The target was an OmpR/PhoB-type domain-containing protein from Streptomycetaceae.

Target sequence: MLVFGDLEVDTDGMEVRRAGEQVALTPTEMRLLLEFSSAPGTVLSRDKLLERVWDYGWGGDTRVVDVHVQRLRTKIGQDRIETVRGFGYKLRG

Starting nanobody, numbered sequentially along the chain: EVQLVESGGGVVQPGGSLRLSCAASGFTIRDYLMYWYRQAAGIERELIAYILSSRYIYYVDSVKGRFTISRDNSENTMYLQMNSLRAEDTGLYYCARPRSDELTAGALRPENLHWGQGTLVTVSS

The two are predicted to dock like this:
């Protein structure tokens, strides 16, 4: 069980709760959240996220990362994932 | 139409190995949590492993260390490498995927899954 403010992530059960309420994530959104949760507070570049979540090699279209980060923000809180301009994204602890 | 087609089952001696395949069509395998189940005669289907990605994989204790789940997204296919097979591993092996692309508390329940036809694994004593 990982806890980030009101967000609870059960990595074994594939369950996420926000303020005690279950959050229904897609598998892609869950993979994205799990990558952020493995390195809380660390900036993950769009290219690294594309590789780790989508299994794309270098040169892939990173816009899919931005789309899914926004979808995830809608579900877990807009301020939970920070944009670090010019560098990528990070999960706030 | 969603289709899951298992292959690679057969008869093997104890201690042997088999590699099962689950060819998926009608959906992109990467977009779903993918499961392997097995069913011995007279017993309910049991979950044995699932894969969310190459970095997030689960195995039940009885197969951990012996079975390896993987997938090839470019071929839309999931695999189960089974090593050190035992008589108790005999059964029908199914791949499965949730009907919904959202992970909820009920996502693991058998009634909420799309199933393949199964492939028979027999470990002769």

Nothing here was measured; the structures and outcomes alike were computed predictions.

The first trial made the change Leu103Arg in the binder's CDR3. Leu103 lay against the target's Pro27 and Met30, and its backbone hydrogen-bonded to that of target Leu25. Predicted binding came out far weaker than for the starting design, which remained the reference. The variant could not be placed reliably on the target, probably because a charged group was poorly suited to that nonpolar patch.

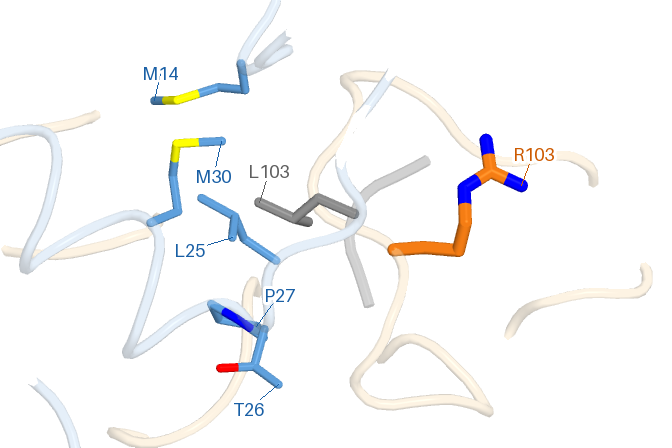
Leu103Arg, with the old side chain in gray, the new one in orange, and target residues including Leu25, Pro27 and Met30 in blue. In every panel, a dashed line is a polar contact in that particular model; the text counts only contacts that most of the models share.

Leu103Tyr next offered an aromatic ring in place of the same leucine beside target Pro27 and Met30. With this change, engagement was predicted to improve, and the variant became the reference. Tyr103 kept the backbone bond to Leu25, rested against target Met14 and Met30, and hydrogen-bonded to the Met14 backbone. Binder Tyr56 also picked up Met14, and binder Ala105 met target Glu15, although binder Tyr50 lost its bond to the backbone of target Asp12. A large, uncharged side chain reaching toward Met14 seemed to suit the site.

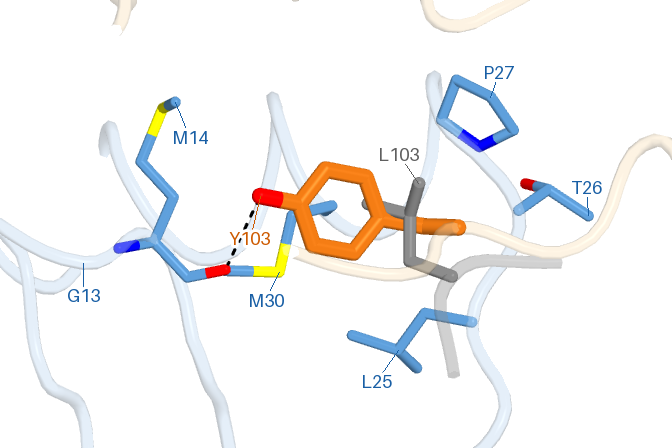
Leu103Tyr among target Met14, Leu25, Pro27 and Met30.

One position earlier, Glu102Leu replaced a glutamate that leaned on Ala24, in a strand of the target. Binding was expected to be much weaker than the reference's. No dependable arrangement of the complex emerged, and the old contact offered no explanation, since leucine would ordinarily be a comfortable neighbor for alanine.

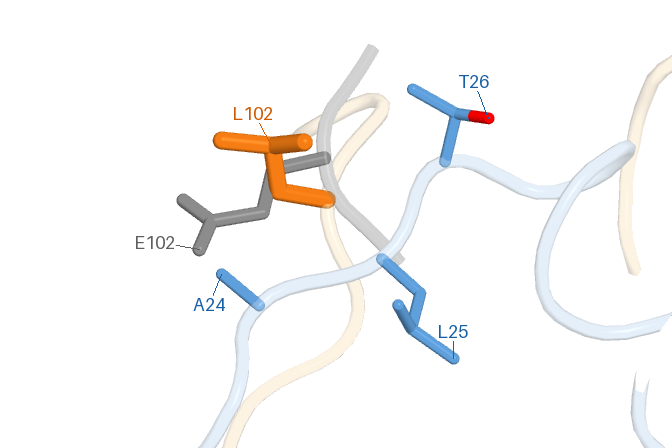
Glu102Leu beside target Ala24, Leu25 and Thr26.

Further along CDR3, Leu108Arg changed a residue that had no consistent contact with the target. The model indicated a greatly weakened interface. Arg108 only grazed target Gly13 and Glu15. Binder Glu102 gained a salt bridge to target Lys75, and binder Thr104 a contact with Ala24. However, binder Tyr103 lost its bond to Met14 and its contact with Met30, and binder Asn73 its bond to target Asp55. The loosened seating of Tyr103 may have outweighed the gains.

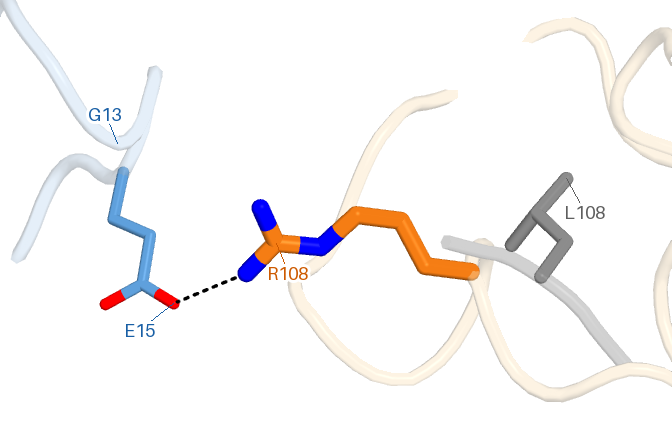
Leu108Arg with target Gly13 and Glu15.

In CDR2, Tyr58Leu replaced a ring that just brushed target Met14. Computed binding strength fell far below that of the reference, and the model could not settle on a binding mode. So light a contact did not account for the size of the loss; the ring may have helped to support the binder's own surface.

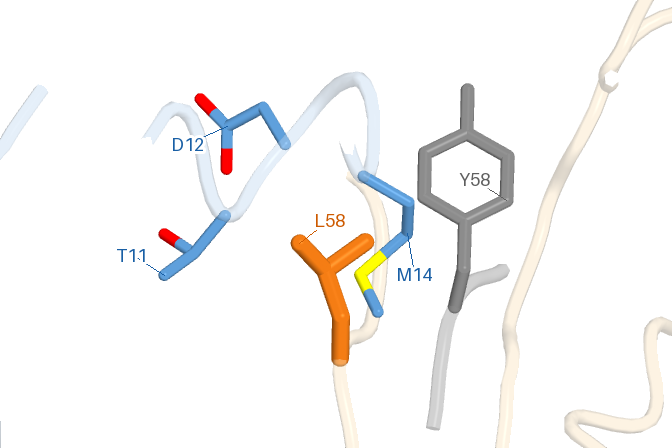
Tyr58Leu near target Thr11, Asp12 and Met14.

The next trial combined Arg30Gln, Arg55Tyr, Tyr58Met and Asp101Gln. In CDR1, the backbone of Arg30 had bonded to target Arg31, while in CDR2, Arg55 had formed a salt bridge with target Glu35 and lain along target Arg52. Tyr58 had skimmed Met14, and Asp101 in CDR3 the target's Leu25 to Pro27. With these changes, engagement was predicted to be severely impaired. There was no trustworthy complex to inspect. Removing the salt bridge was a plausible cost, but no single change could be blamed.

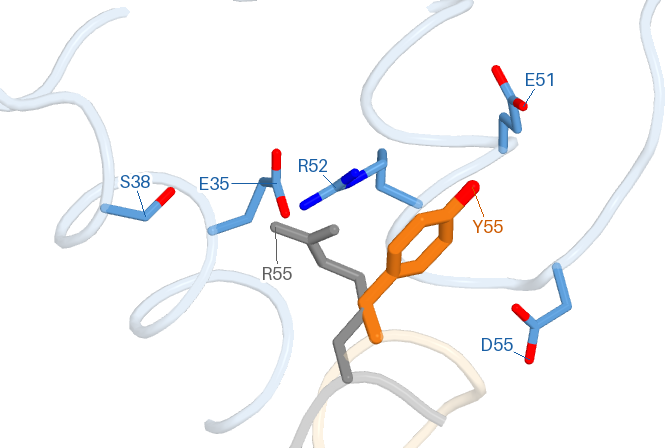
Arg55Tyr with target Glu35, Ser38 and Arg52.

Glu102Tyr put an aromatic side chain where the binder's glutamate met target Ala24. Expected binding was far poorer than the reference's, and the binder's position was left uncertain. Both leucine and tyrosine had now fared badly here, which suggested that the glutamate was useful in this version of the loop, though its contact did not show why.

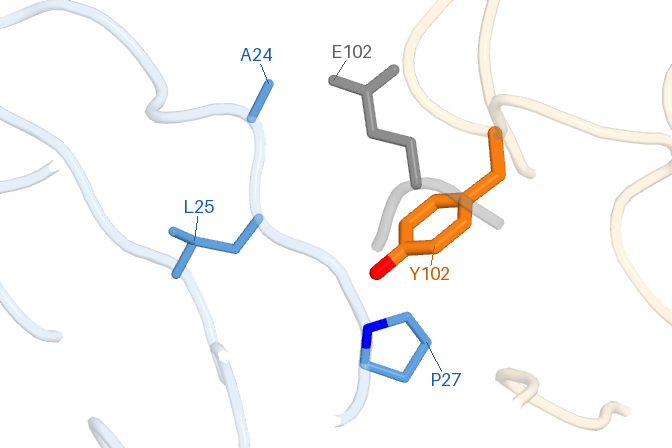
Glu102Tyr laid onto the earlier design's pose, with target Ala24, Leu25 and Pro27.

Tyr56Phe, Ile57Lys, Glu102Leu and Tyr103Ile were then tried together. In CDR2, Tyr56 had contacted target Met14, Leu34 and Glu35, hydrogen-bonding to Glu35 and the Leu34 backbone, while Ile57 had only just reached Met14. Glu102 had rested on target Ala24, and Tyr103 on Met14 and Met30, with bonds to the Met14 and Leu25 backbones. According to the model, the set strengthened the interface, and all four changes passed into the new reference.

Phe56 stayed against Leu34 and Glu35 without the hydrogen bonds, and Lys57 made no lasting contact. Leu102 covered target Ala24 and Thr26, while Ile103 fitted among Met14, Pro27 and Met30 and kept the backbone bond to Leu25. Binder Arg30 gained a bond to the backbone of target Val53 and a contact with target Trp54, whereas binder Ala105 left Glu15. Better nonpolar packing by CDR3 was a reasonable explanation, but the credit belonged to the set. Glu102Leu had been very damaging alone, so its effect apparently depended on the accompanying changes, perhaps on the smaller neighbor at 103.

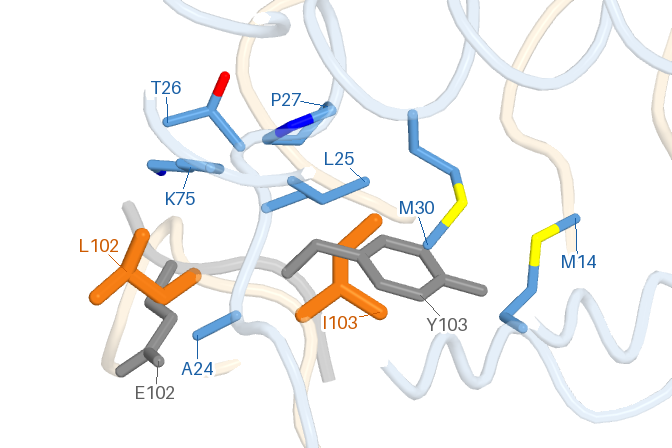
Tyr103Ile and Glu102Leu with target Met14, Ala24, Thr26, Pro27 and Met30.

In CDR1, Leu33Tyr enlarged a residue that sat at the fringe of target Met14 and Pro27. Binding appeared far weaker in the prediction than for the reference. Tyr33 pressed against Met14, as did binder Tyr35 and Leu108, but binder Arg30 lost its hold on target Val53 and Trp54. The extra bulk may have tipped the binder toward Met14 at the expense of that edge of the interface.

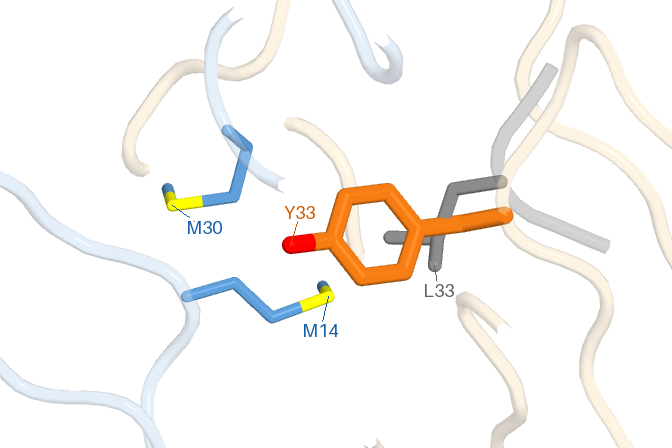
Leu33Tyr with target Met14 and Met30.

Arg55His shortened the binder side chain that paired with target Glu35 and ran alongside the similarly charged target Arg52. With histidine there, engagement was predicted to be impaired. His55 still touched Arg52 but no longer reached Glu35. The salt bridge seemed to be worth more than any relief from having two arginines close together.

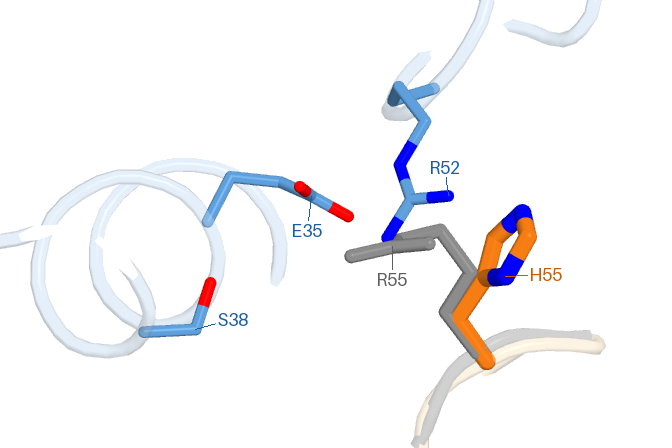
Arg55His beside target Glu35, Ser38 and Arg52.

Next door, Phe56Asn exchanged the ring lying on the target helix at Leu34 and Glu35 for a small amide. This variant was expected to bind less strongly than the reference. Asn56 retained only the Leu34 contact, and presumably covered the helix less well than a broad nonpolar ring.

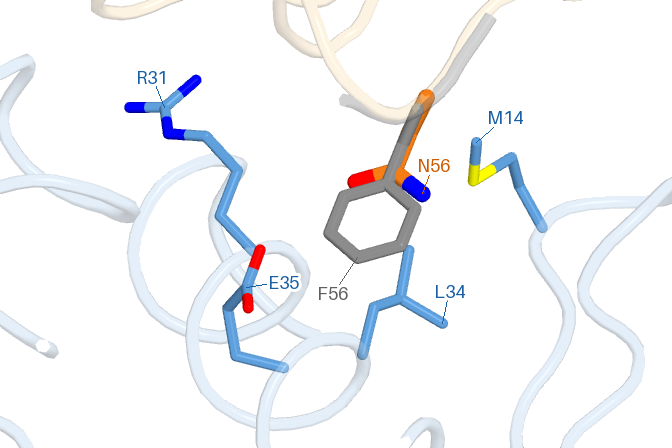
Phe56Asn with target Arg31, Leu34 and Glu35.

Phe56Asp replaced the same ring, over target Leu34 and Glu35, with a carboxylate. The model reported a sharply weakened interface and gave no reliable placement for the binder. Aspartate is about the size of asparagine, so the larger loss pointed to charge, probably through repulsion from Glu35 and the cost of shedding water beside Leu34.

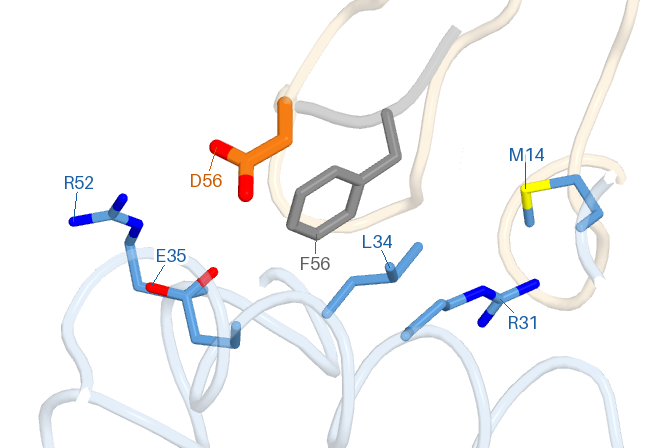
Phe56Asp with target Arg31, Leu34, Glu35 and Arg52.

Another trial brought together Arg30Phe, Asp101Tyr, Ile103Met and Ala105Leu. Arg30 had engaged target Arg31, Val53 and Trp54, and Ile103 had occupied the patch of target Met14, Pro27 and Met30. Asp101 had made only glancing contact around target Thr26, as had Ala105 with target Gln22. Predicted binding strength was lower than for the reference.

Phe30 kept the backbone bond to Arg31 and lay against Arg31, Val53 and Trp54, but lacked the hydrogen bond to Val53. Tyr101 met Thr26, Met103 added Thr26 to the isoleucine's contacts, and Leu105 reached target Glu15. More extensive contact therefore did not mean a better prediction. The lost bond or methionine's flexibility might have contributed, but the changes were not separated.

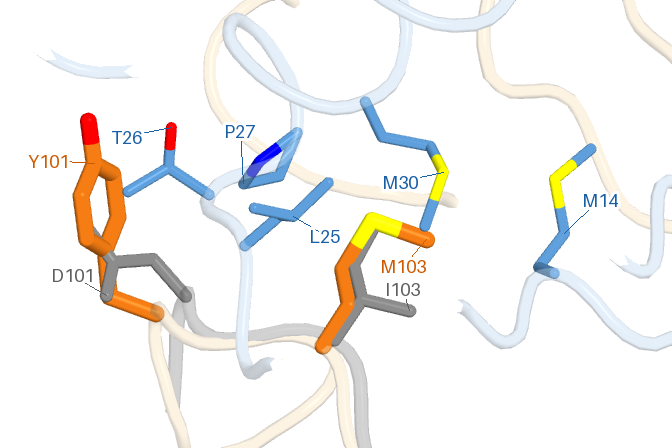
Ile103Met and Asp101Tyr with target Met14, Thr26, Pro27 and Met30.

Arg30Trp, Leu52Tyr, Ser53Trp and Ile103Pro followed as a group. In CDR2, Leu52 had nestled among target Met14, Pro27, Met30 and Arg31, with Ser53 also against Arg31. Arg30 had extended to target Val53 and Trp54, and Ile103 had paired its backbone with target Leu25. With this group, engagement was predicted to suffer badly, and no well-defined complex resulted. Proline lacks the amide hydrogen often needed for such backbone pairing, and the large rings could have crowded the target helix, though neither cause was isolated.

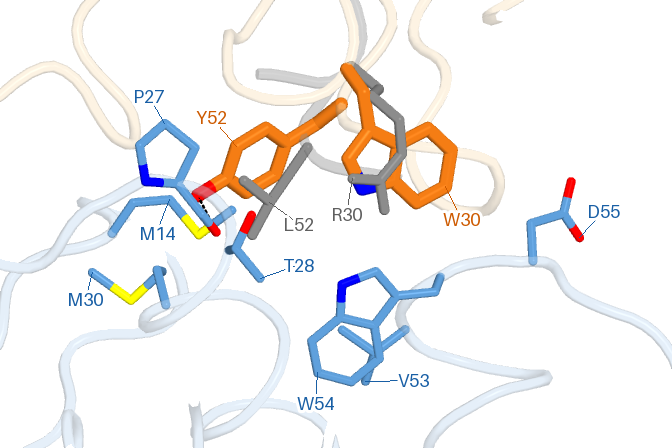
Arg30Trp and Leu52Tyr with target Met14, Pro27, Met30, Val53 and Trp54.

Leu108Arg was then tried on the current reference, where Leu108 still had no regular partner on the target. Binding was expected to be stronger than the reference's, and the change was kept. Arg108 hydrogen-bonded to the backbone of target Gly13, binder Thr104 settled against target Gln22, and the backbone of binder Ala105 bonded to that same glutamine. The identical change had been very costly before positions 56, 57, 102 and 103 were altered. Possibly the loop carrying Leu102 and Ile103 could bring the arginine to Gly13 without unseating itself.

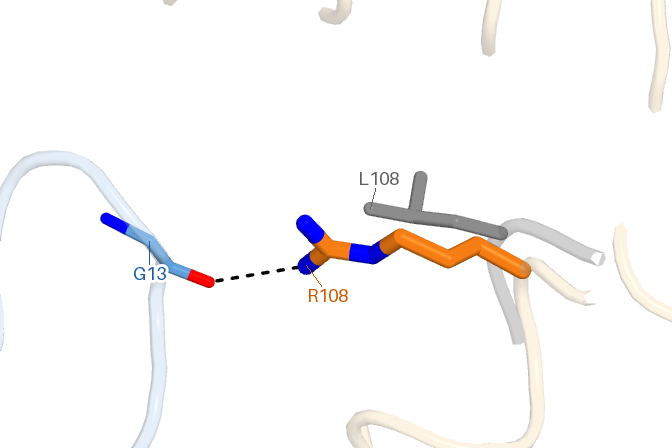
Leu108Arg with target Gly13.

In CDR2, Tyr50His changed a residue that bonded to the backbone of target Asp12 and rested on target Met14. In the model, the interface stayed about as strong as before, and the reference was retained. His50 kept the Met14 contact but lost the hydrogen bond, while binder Ala105 regained target Glu15. Either that bond contributed little or the new contact made up for it.

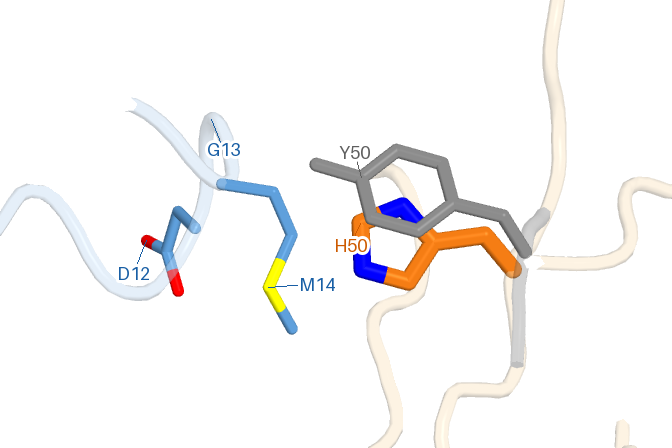
Tyr50His beside target Asp12, Gly13 and Met14.

The best design overall thus carried Tyr56Phe, Ile57Lys, Glu102Leu, Leu103Ile and Leu108Arg relative to the start. It was predicted to bind far better than the starting nanobody, and its interface was modelled with confidence.

Final sequence: EVQLVESGGGVVQPGGSLRLSCAASGFTIRDYLMYWYRQAAGIERELIAYILSSRFKYYVDSVKGRFTISRDNSENTMYLQMNSLRAEDTGLYYCARPRSDLITAGARRPENLHWGQGTLVTVSS

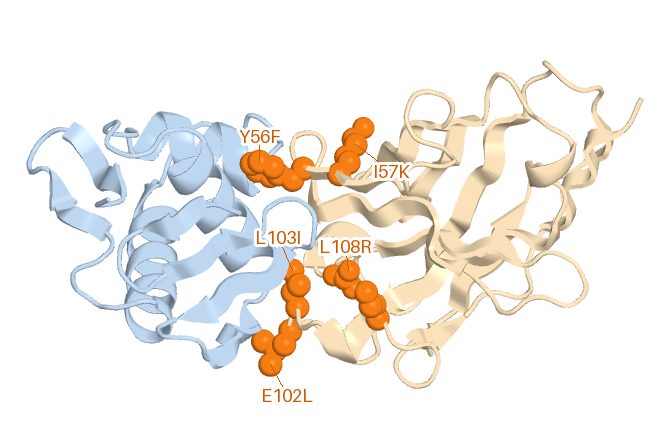
The whole final complex, with the target in pale blue, the binder in pale orange and the side chains that differ from the start as orange spheres.

Taken together, the predictions favored a binder that covered the target's Met14, Pro27 and Met30 with uncharged, largely nonpolar side chains. Binder Leu52 and Ile103 did this in the best design, with the backbone at 103 bonded to target Leu25; tyrosine had also served at 103. Along the target helix, they favored an aromatic ring at binder position 56 over Leu34, and an arginine at 55 long enough to pair with Glu35. At the edges, binder Arg30 and Arg108 bonded to the target backbone at Val53 and Gly13, and binder Leu102 covered Ala24 and Thr26. Both Leu102 and Arg108 were favored only alongside the other retained changes, while position 50 tolerated histidine as well as tyrosine.

The predictions argued against arginine at binder position 103, small polar or especially acidic residues at 56, histidine at 55, a bulky tyrosine at 33 and leucine in place of Tyr58. Proline at 103 and large rings at 30, 52 and 53 also looked best avoided, although that evidence came only from combined changes.